Scientist: The starting design is a 94-residue minibinder against the outer membrane protein TolC from Selenomonadales.

Target: MTEAQKRFISTKTAIAQAEEDLFIAQEKYKIGSGIILDIIDAQLALSTAKLNYISAQYDYARYKAELENAMGIDAEMGGSANE

Starting binder: DDKRREKRRQLRRLRSLINQLKSQADSLIDELDAVKDDADDDDDDTEELADDLLSSVDEVEGTINKIDKAAKILEDSDDDEDDLEKFEEILANI

Predicted structure:
């Protein structure tokens, strides 16, 4: 598994964790056991995770294209002629 | 008091993070636009991926801007209950 694939998987997992953390922060605030700033922090953590995931998707696609070029796999894959 | 000082410290940290995320989103937009400009006309998969990722970045940037607005309300507030309600309304619409 390449470093780009590892980053892609880990950023996807980070989104799920950040979504859970946001839900917990919201529930704690509703019952009076948390503060509003915790919700902001969780929202920013989720936004961070999403941007990292987008970046990882871009990096993975770029790495795959670079690997195919180095191996002599031509860029003529746009037409799906090489099934 | 100490609670008020800690709130201001947290808001300052969050504002710094907001600025970093805006910069990260802008950089991703620039990179994705460049990918679209360099893609061959018959490379529909690359253009589709770039468009999907651009749409996703725009959505996240919109959320970051709402958070920035909410943080400014809290930063300018002296713990006024009306300002806290405005903050909560902004967060409910994210």

How does it sit?

Colleague: Its first two helices lie along a largely hydrophobic stripe of the target, including L37, I40, L44, L51, I54 and Y58. The third covers target Y29, I36, I39 and I40. All structures and binding effects here are computed, and none is measured.

Scientist: What does K7R+Q10R+L17R do in the binder's first helix?

Colleague: Predicted affinity increases, and this mutant becomes the baseline. Binder R10 keeps glutamine's contact with target L37 and adds salt bridges to target D38 and D41. Binder R17 still rests on target L44, while R7 only grazes target L37. The charge pairing plausibly helps, though the edits came together.

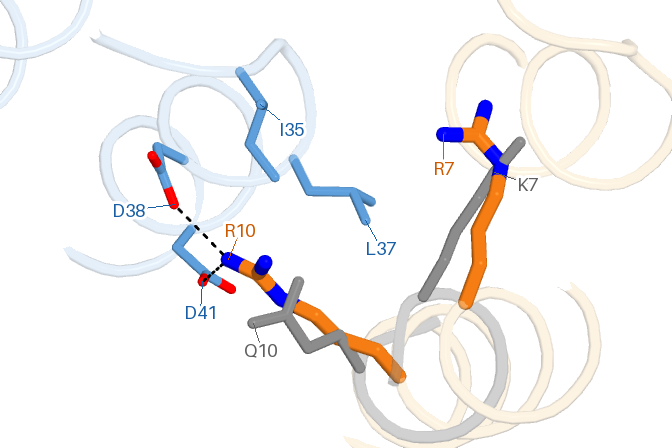
Q10R and K7R near target L37, D38 and D41, with old side chains gray, new ones orange and target residues blue. In every panel, a dashed line is a polar contact in that particular model; the discussion ignores those that don't recur across predictions.

Scientist: And R10Y?

Colleague: Predicted affinity is lower. Tyrosine still meets target L37 but loses both salt bridges, suggesting that the target's aspartates favor a positive partner. We keep R10.

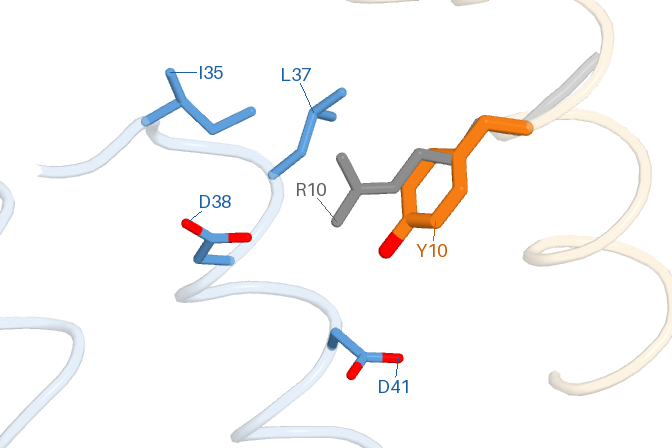
R10Y beside target L37, D38 and D41.

Scientist: What about F87M+E88A+I94L, toward the binder's C-terminus?

Colleague: Predicted affinity is about the same, so the baseline stays. Methionine keeps target I36 but lets go of I40, which binder L91 picks up. Alanine loses the hydrogen bond to target Y29, and leucine sits more fully against target Q43. Gains and losses may cancel.

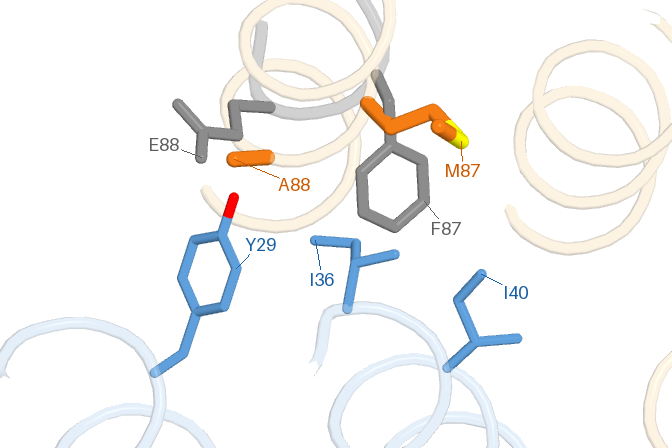
E88A and F87M near target Y29, I36 and I40.

Scientist: Suppose F87M+E88A comes with D44T instead?

Colleague: There is again no real change in predicted affinity, and the baseline holds. Binder position 44, in the second helix, has no lasting target contact either way. The hydrogen bond to target Y29 disappears again, so it seems dispensable in this combination.

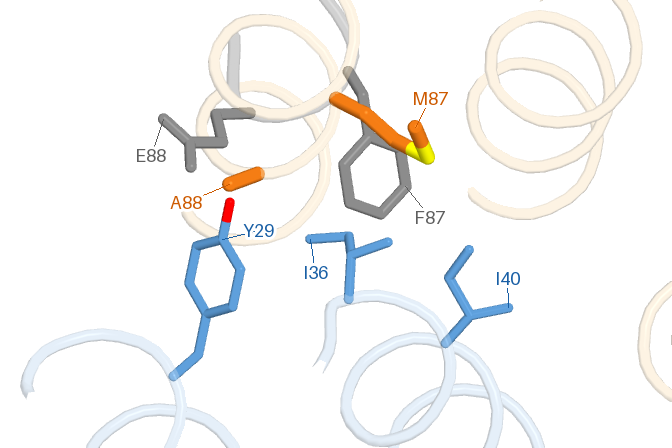
E88A and F87M beside target Y29, I36 and I40.

Scientist: How does R17L+K69A+F87Y fare?

Colleague: It leaves predicted affinity roughly level and is not kept. Leucine lies against target L44 as arginine does, and binder position 69 stays off the interface. Tyrosine retains target I36 but not I40.

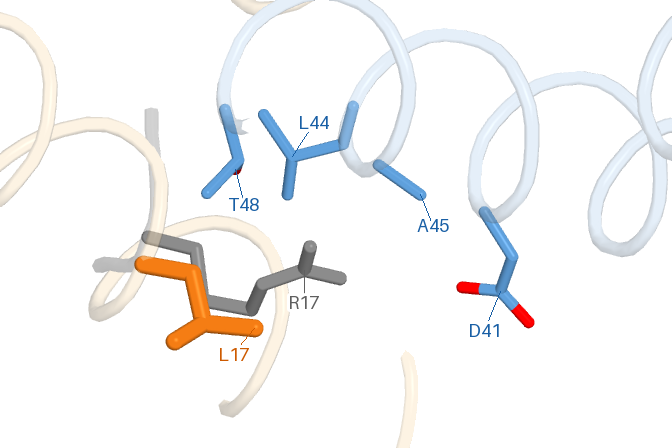
R17L near target D41, L44 and T48.

Scientist: And I94L alone?

Colleague: Predicted affinity is essentially unchanged. The binder's last residue goes from brushing target Q43 to resting against it, apparently too little to matter. The baseline keeps isoleucine.

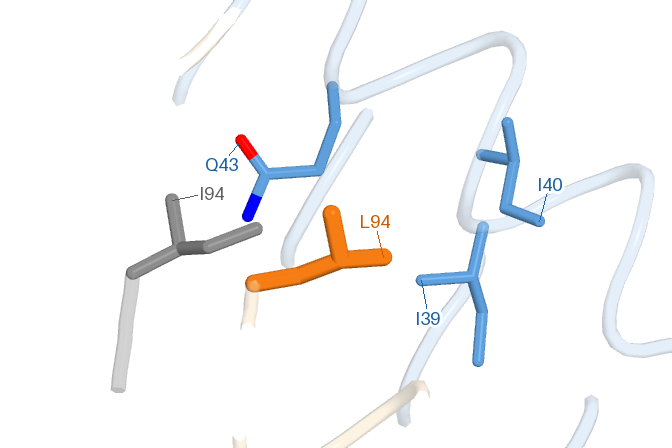
I94L near target I39, I40 and Q43.

Scientist: What happens with F87L?

Colleague: Predicted affinity is higher, making this the baseline. Leucine holds target I36 and gives up I40, while binder L91 gains both. A smaller side chain may let the third helix settle against these isoleucines. However, L91 gains the same contacts in D44T+F87M+E88A without a net benefit, so that explanation is incomplete.

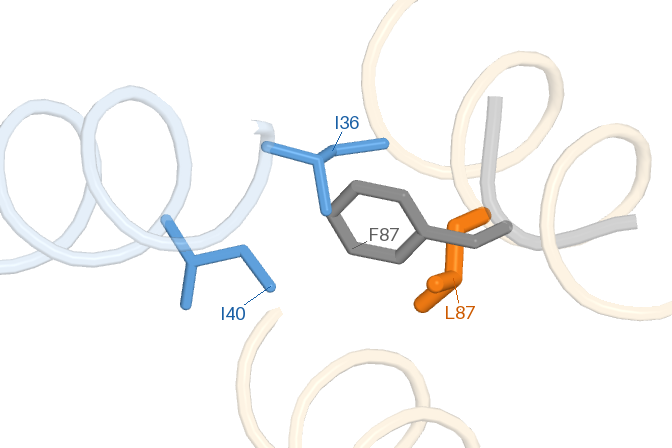
F87L beside target I36 and I40.

Scientist: What about A71N, in the second helix?

Colleague: Predicted affinity hardly moves, so A71 stays. Neither side chain steadily touches the target, and binder L14 loses target L44 without evident cost.

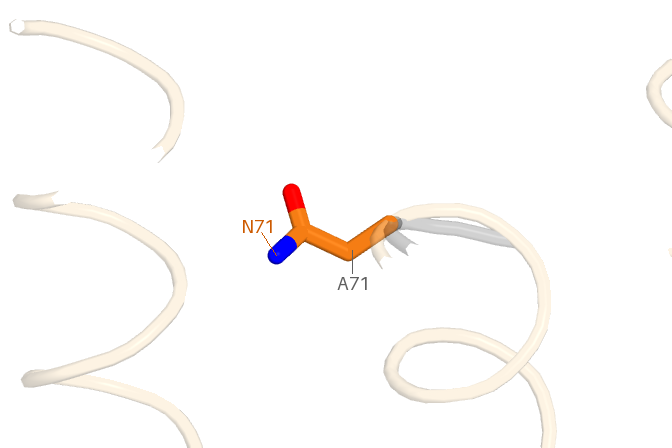
A71N, with no target residue close enough to draw.

Scientist: And L14Y+E88A+I94A?

Colleague: Predicted affinity decreases, and the mutant is set aside. Tyrosine keeps leucine's contacts with target I40, D41 and L44, adding a hydrogen bond to the target's L37 backbone. But the alanines remove the bond to target Y29 and most contact with target Q43. Either the ring's bulk or those losses could be responsible.

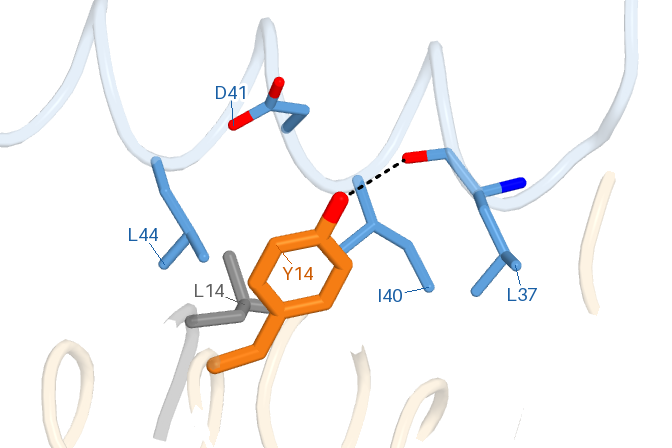
L14Y among target L37, I40, D41 and L44.

Scientist: What comes of L28M+A70L+L84F, one edit in each helix?

Colleague: This mutant has lower predicted affinity, so the baseline stands. Methionine trades target Y58 for L51, and binder E31 also loses target Y58. Binder position 70 stays on target I40, while phenylalanine meets target Y29 in place of I36. Weaker coverage at both ends of the site may be the cost.

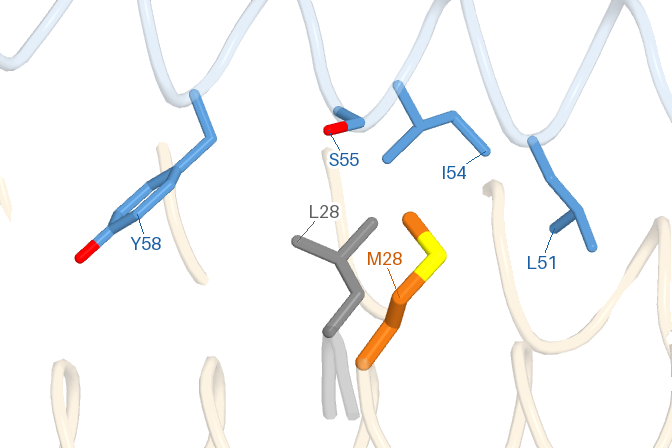
L28M near target L51, I54, S55 and Y58.

Scientist: How about R10I?

Colleague: Predicted affinity decreases. Like tyrosine, isoleucine keeps target L37 but cannot form salt bridges with target D38 and D41. Both single edits point to the value of charge here, and R10 remains.

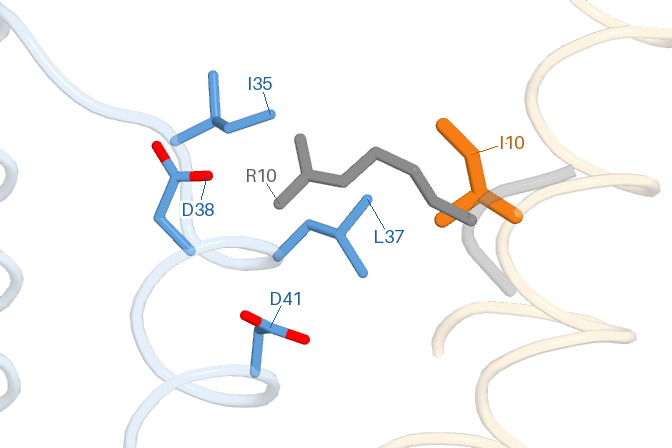
R10I beside target L37, D38 and D41.

Scientist: What does L32A+V60I+E88M give?

Colleague: Much the same predicted affinity, so nothing carries forward. Alanine nearly loses target Y58, and methionine gives up the hydrogen bond to target Y29. Isoleucine leaves target S47 but reaches L51 and I54, and binder E31 gains a salt bridge to target R62, possibly compensating.

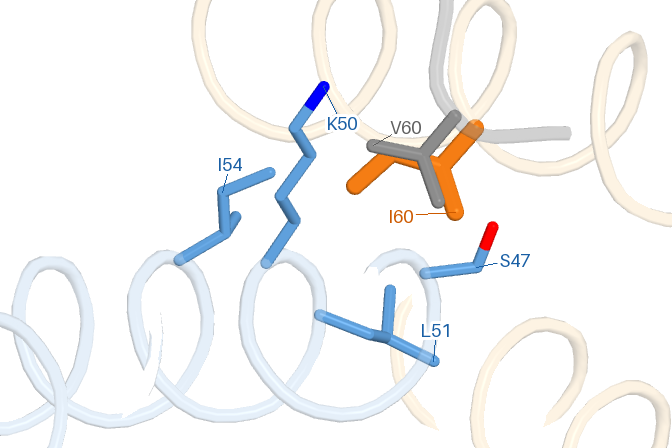
V60I among target S47, K50, L51 and I54.

Scientist: And A50L+L87I+I94L?

Colleague: Predicted affinity increases, and all three edits enter the baseline. Binder position 50 still has no steady target contact, 87 stays on target I36, and 94 stays on target Q43. The contacts don't explain the gain. I94L alone is neutral on an earlier baseline, and neither other edit is isolated.

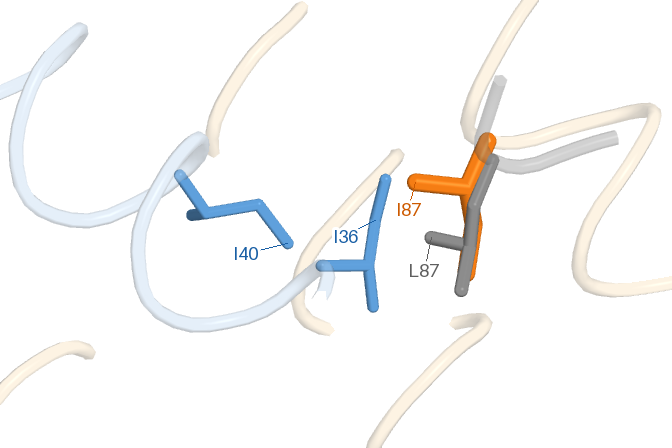
L87I beside target I36 and I40.

Scientist: What about L21H+L53A+I64L, across the first two helices?

Colleague: Predicted affinity is lower, and the baseline is retained. Histidine forms a hydrogen bond to target T48 but loses S47 and L51. Alanine abandons target Q57 and Y58 and only skims I54. Closer contact between binder L64 and target S47 probably cannot repay the lost hydrophobic coverage.

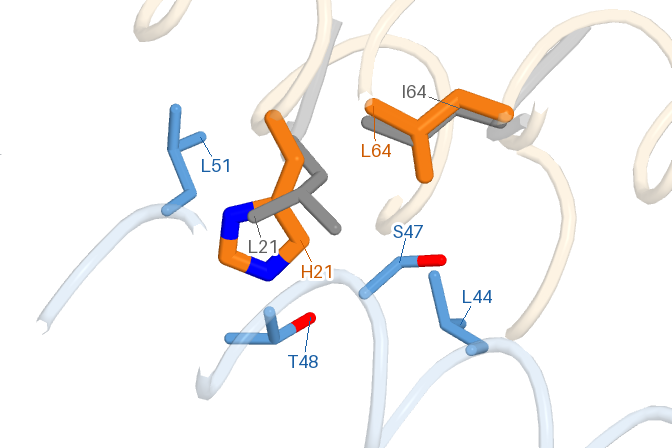
L21H and I64L near target L44, S47, T48 and L51.

Scientist: And E85A, in the third helix?

Colleague: Predicted affinity holds about steady. Neither residue makes lasting contact with the target, so this charge seems to matter little. The baseline keeps E85.

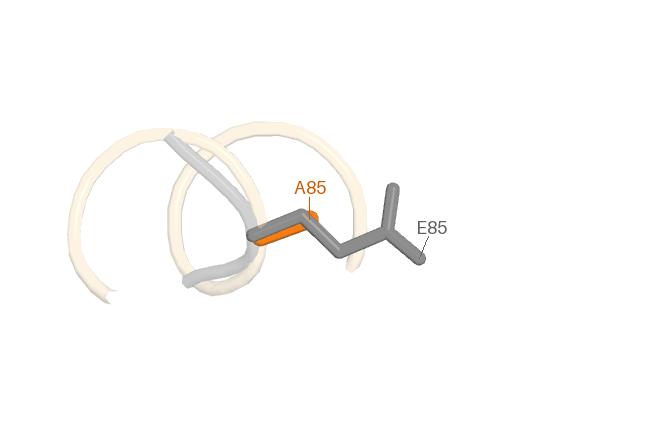
E85A, with no target residue near enough to show.

Scientist: What does I67H do?

Colleague: Predicted affinity is far lower, so I67 stays. Isoleucine lies against target Q43 and L44, whereas histidine keeps Q43 and swaps L44 for I40. Binder L74 and L91 both lose target I36. A polar ring probably fits this hydrophobic patch poorly and disturbs the surrounding packing.

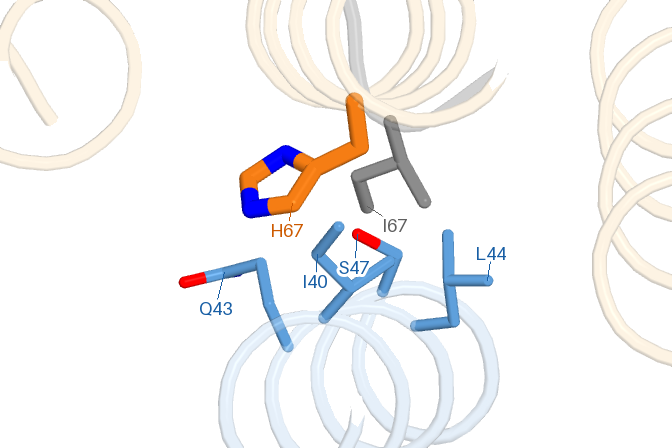
I67H among target I40, Q43, L44 and S47.

Scientist: And R17Y+E31A+I64K?

Colleague: Predicted affinity decreases sharply, and the mutant is dropped. In the current baseline, binder R17 forms a salt bridge with target D41. Tyrosine replaces it with hydrogen bonds to target T48 and the L44 backbone. Alanine loses the hydrogen bond to target Y58, lysine finds no steady partner, and the binder shifts position. Lost polar anchors or a charge near the hydrophobic stripe could each contribute.

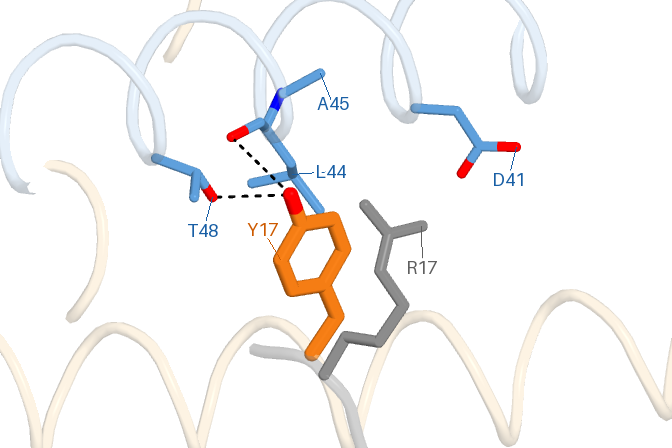
R17Y near target D41, L44 and T48.

Scientist: Which design is best overall?

Colleague: The one carrying K7R+Q10R+L17R+A50L+F87I+I94L. Its predicted affinity is far higher than the starting design's, and its interface is modelled with confidence.

Final binder: DDKRRERRRRLRRLRSRINQLKSQADSLIDELDAVKDDADDDDDDTEELLDDLLSSVDEVEGTINKIDKAAKILEDSDDDEDDLEKIEEILANL

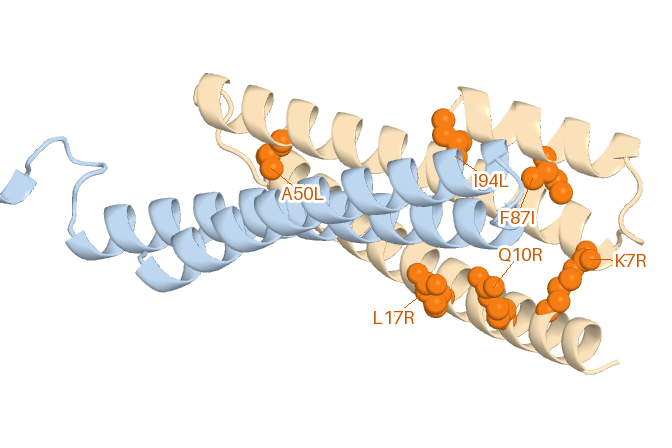
The final complex, with the target pale blue, the binder pale orange and side chains that differ from the start as orange spheres.

Scientist: So what does this target want from a binder?

Colleague: The predictions favor a long aliphatic face with polar anchors along its edges. The clearest preferences are arginine at binder position 10, facing target D38 and D41, and isoleucine over histidine at 67, against target Q43 and L44. At binder 87, leucine outperforms phenylalanine, and isoleucine also suits the patch at target I36, beside binder L91.

Binder L14, L21, L28 and L53 cover the stripe from target I40 to Y58, while binder R17 and E31 bond to target D41 and Y58. Evidence for those comes from combined edits and is less certain. Binder positions 71, 85 and 88 appear tolerant. The predictions argue against removing the charge at binder 10, or trading hydrophobic coverage for polar side chains, even ones that add a hydrogen bond.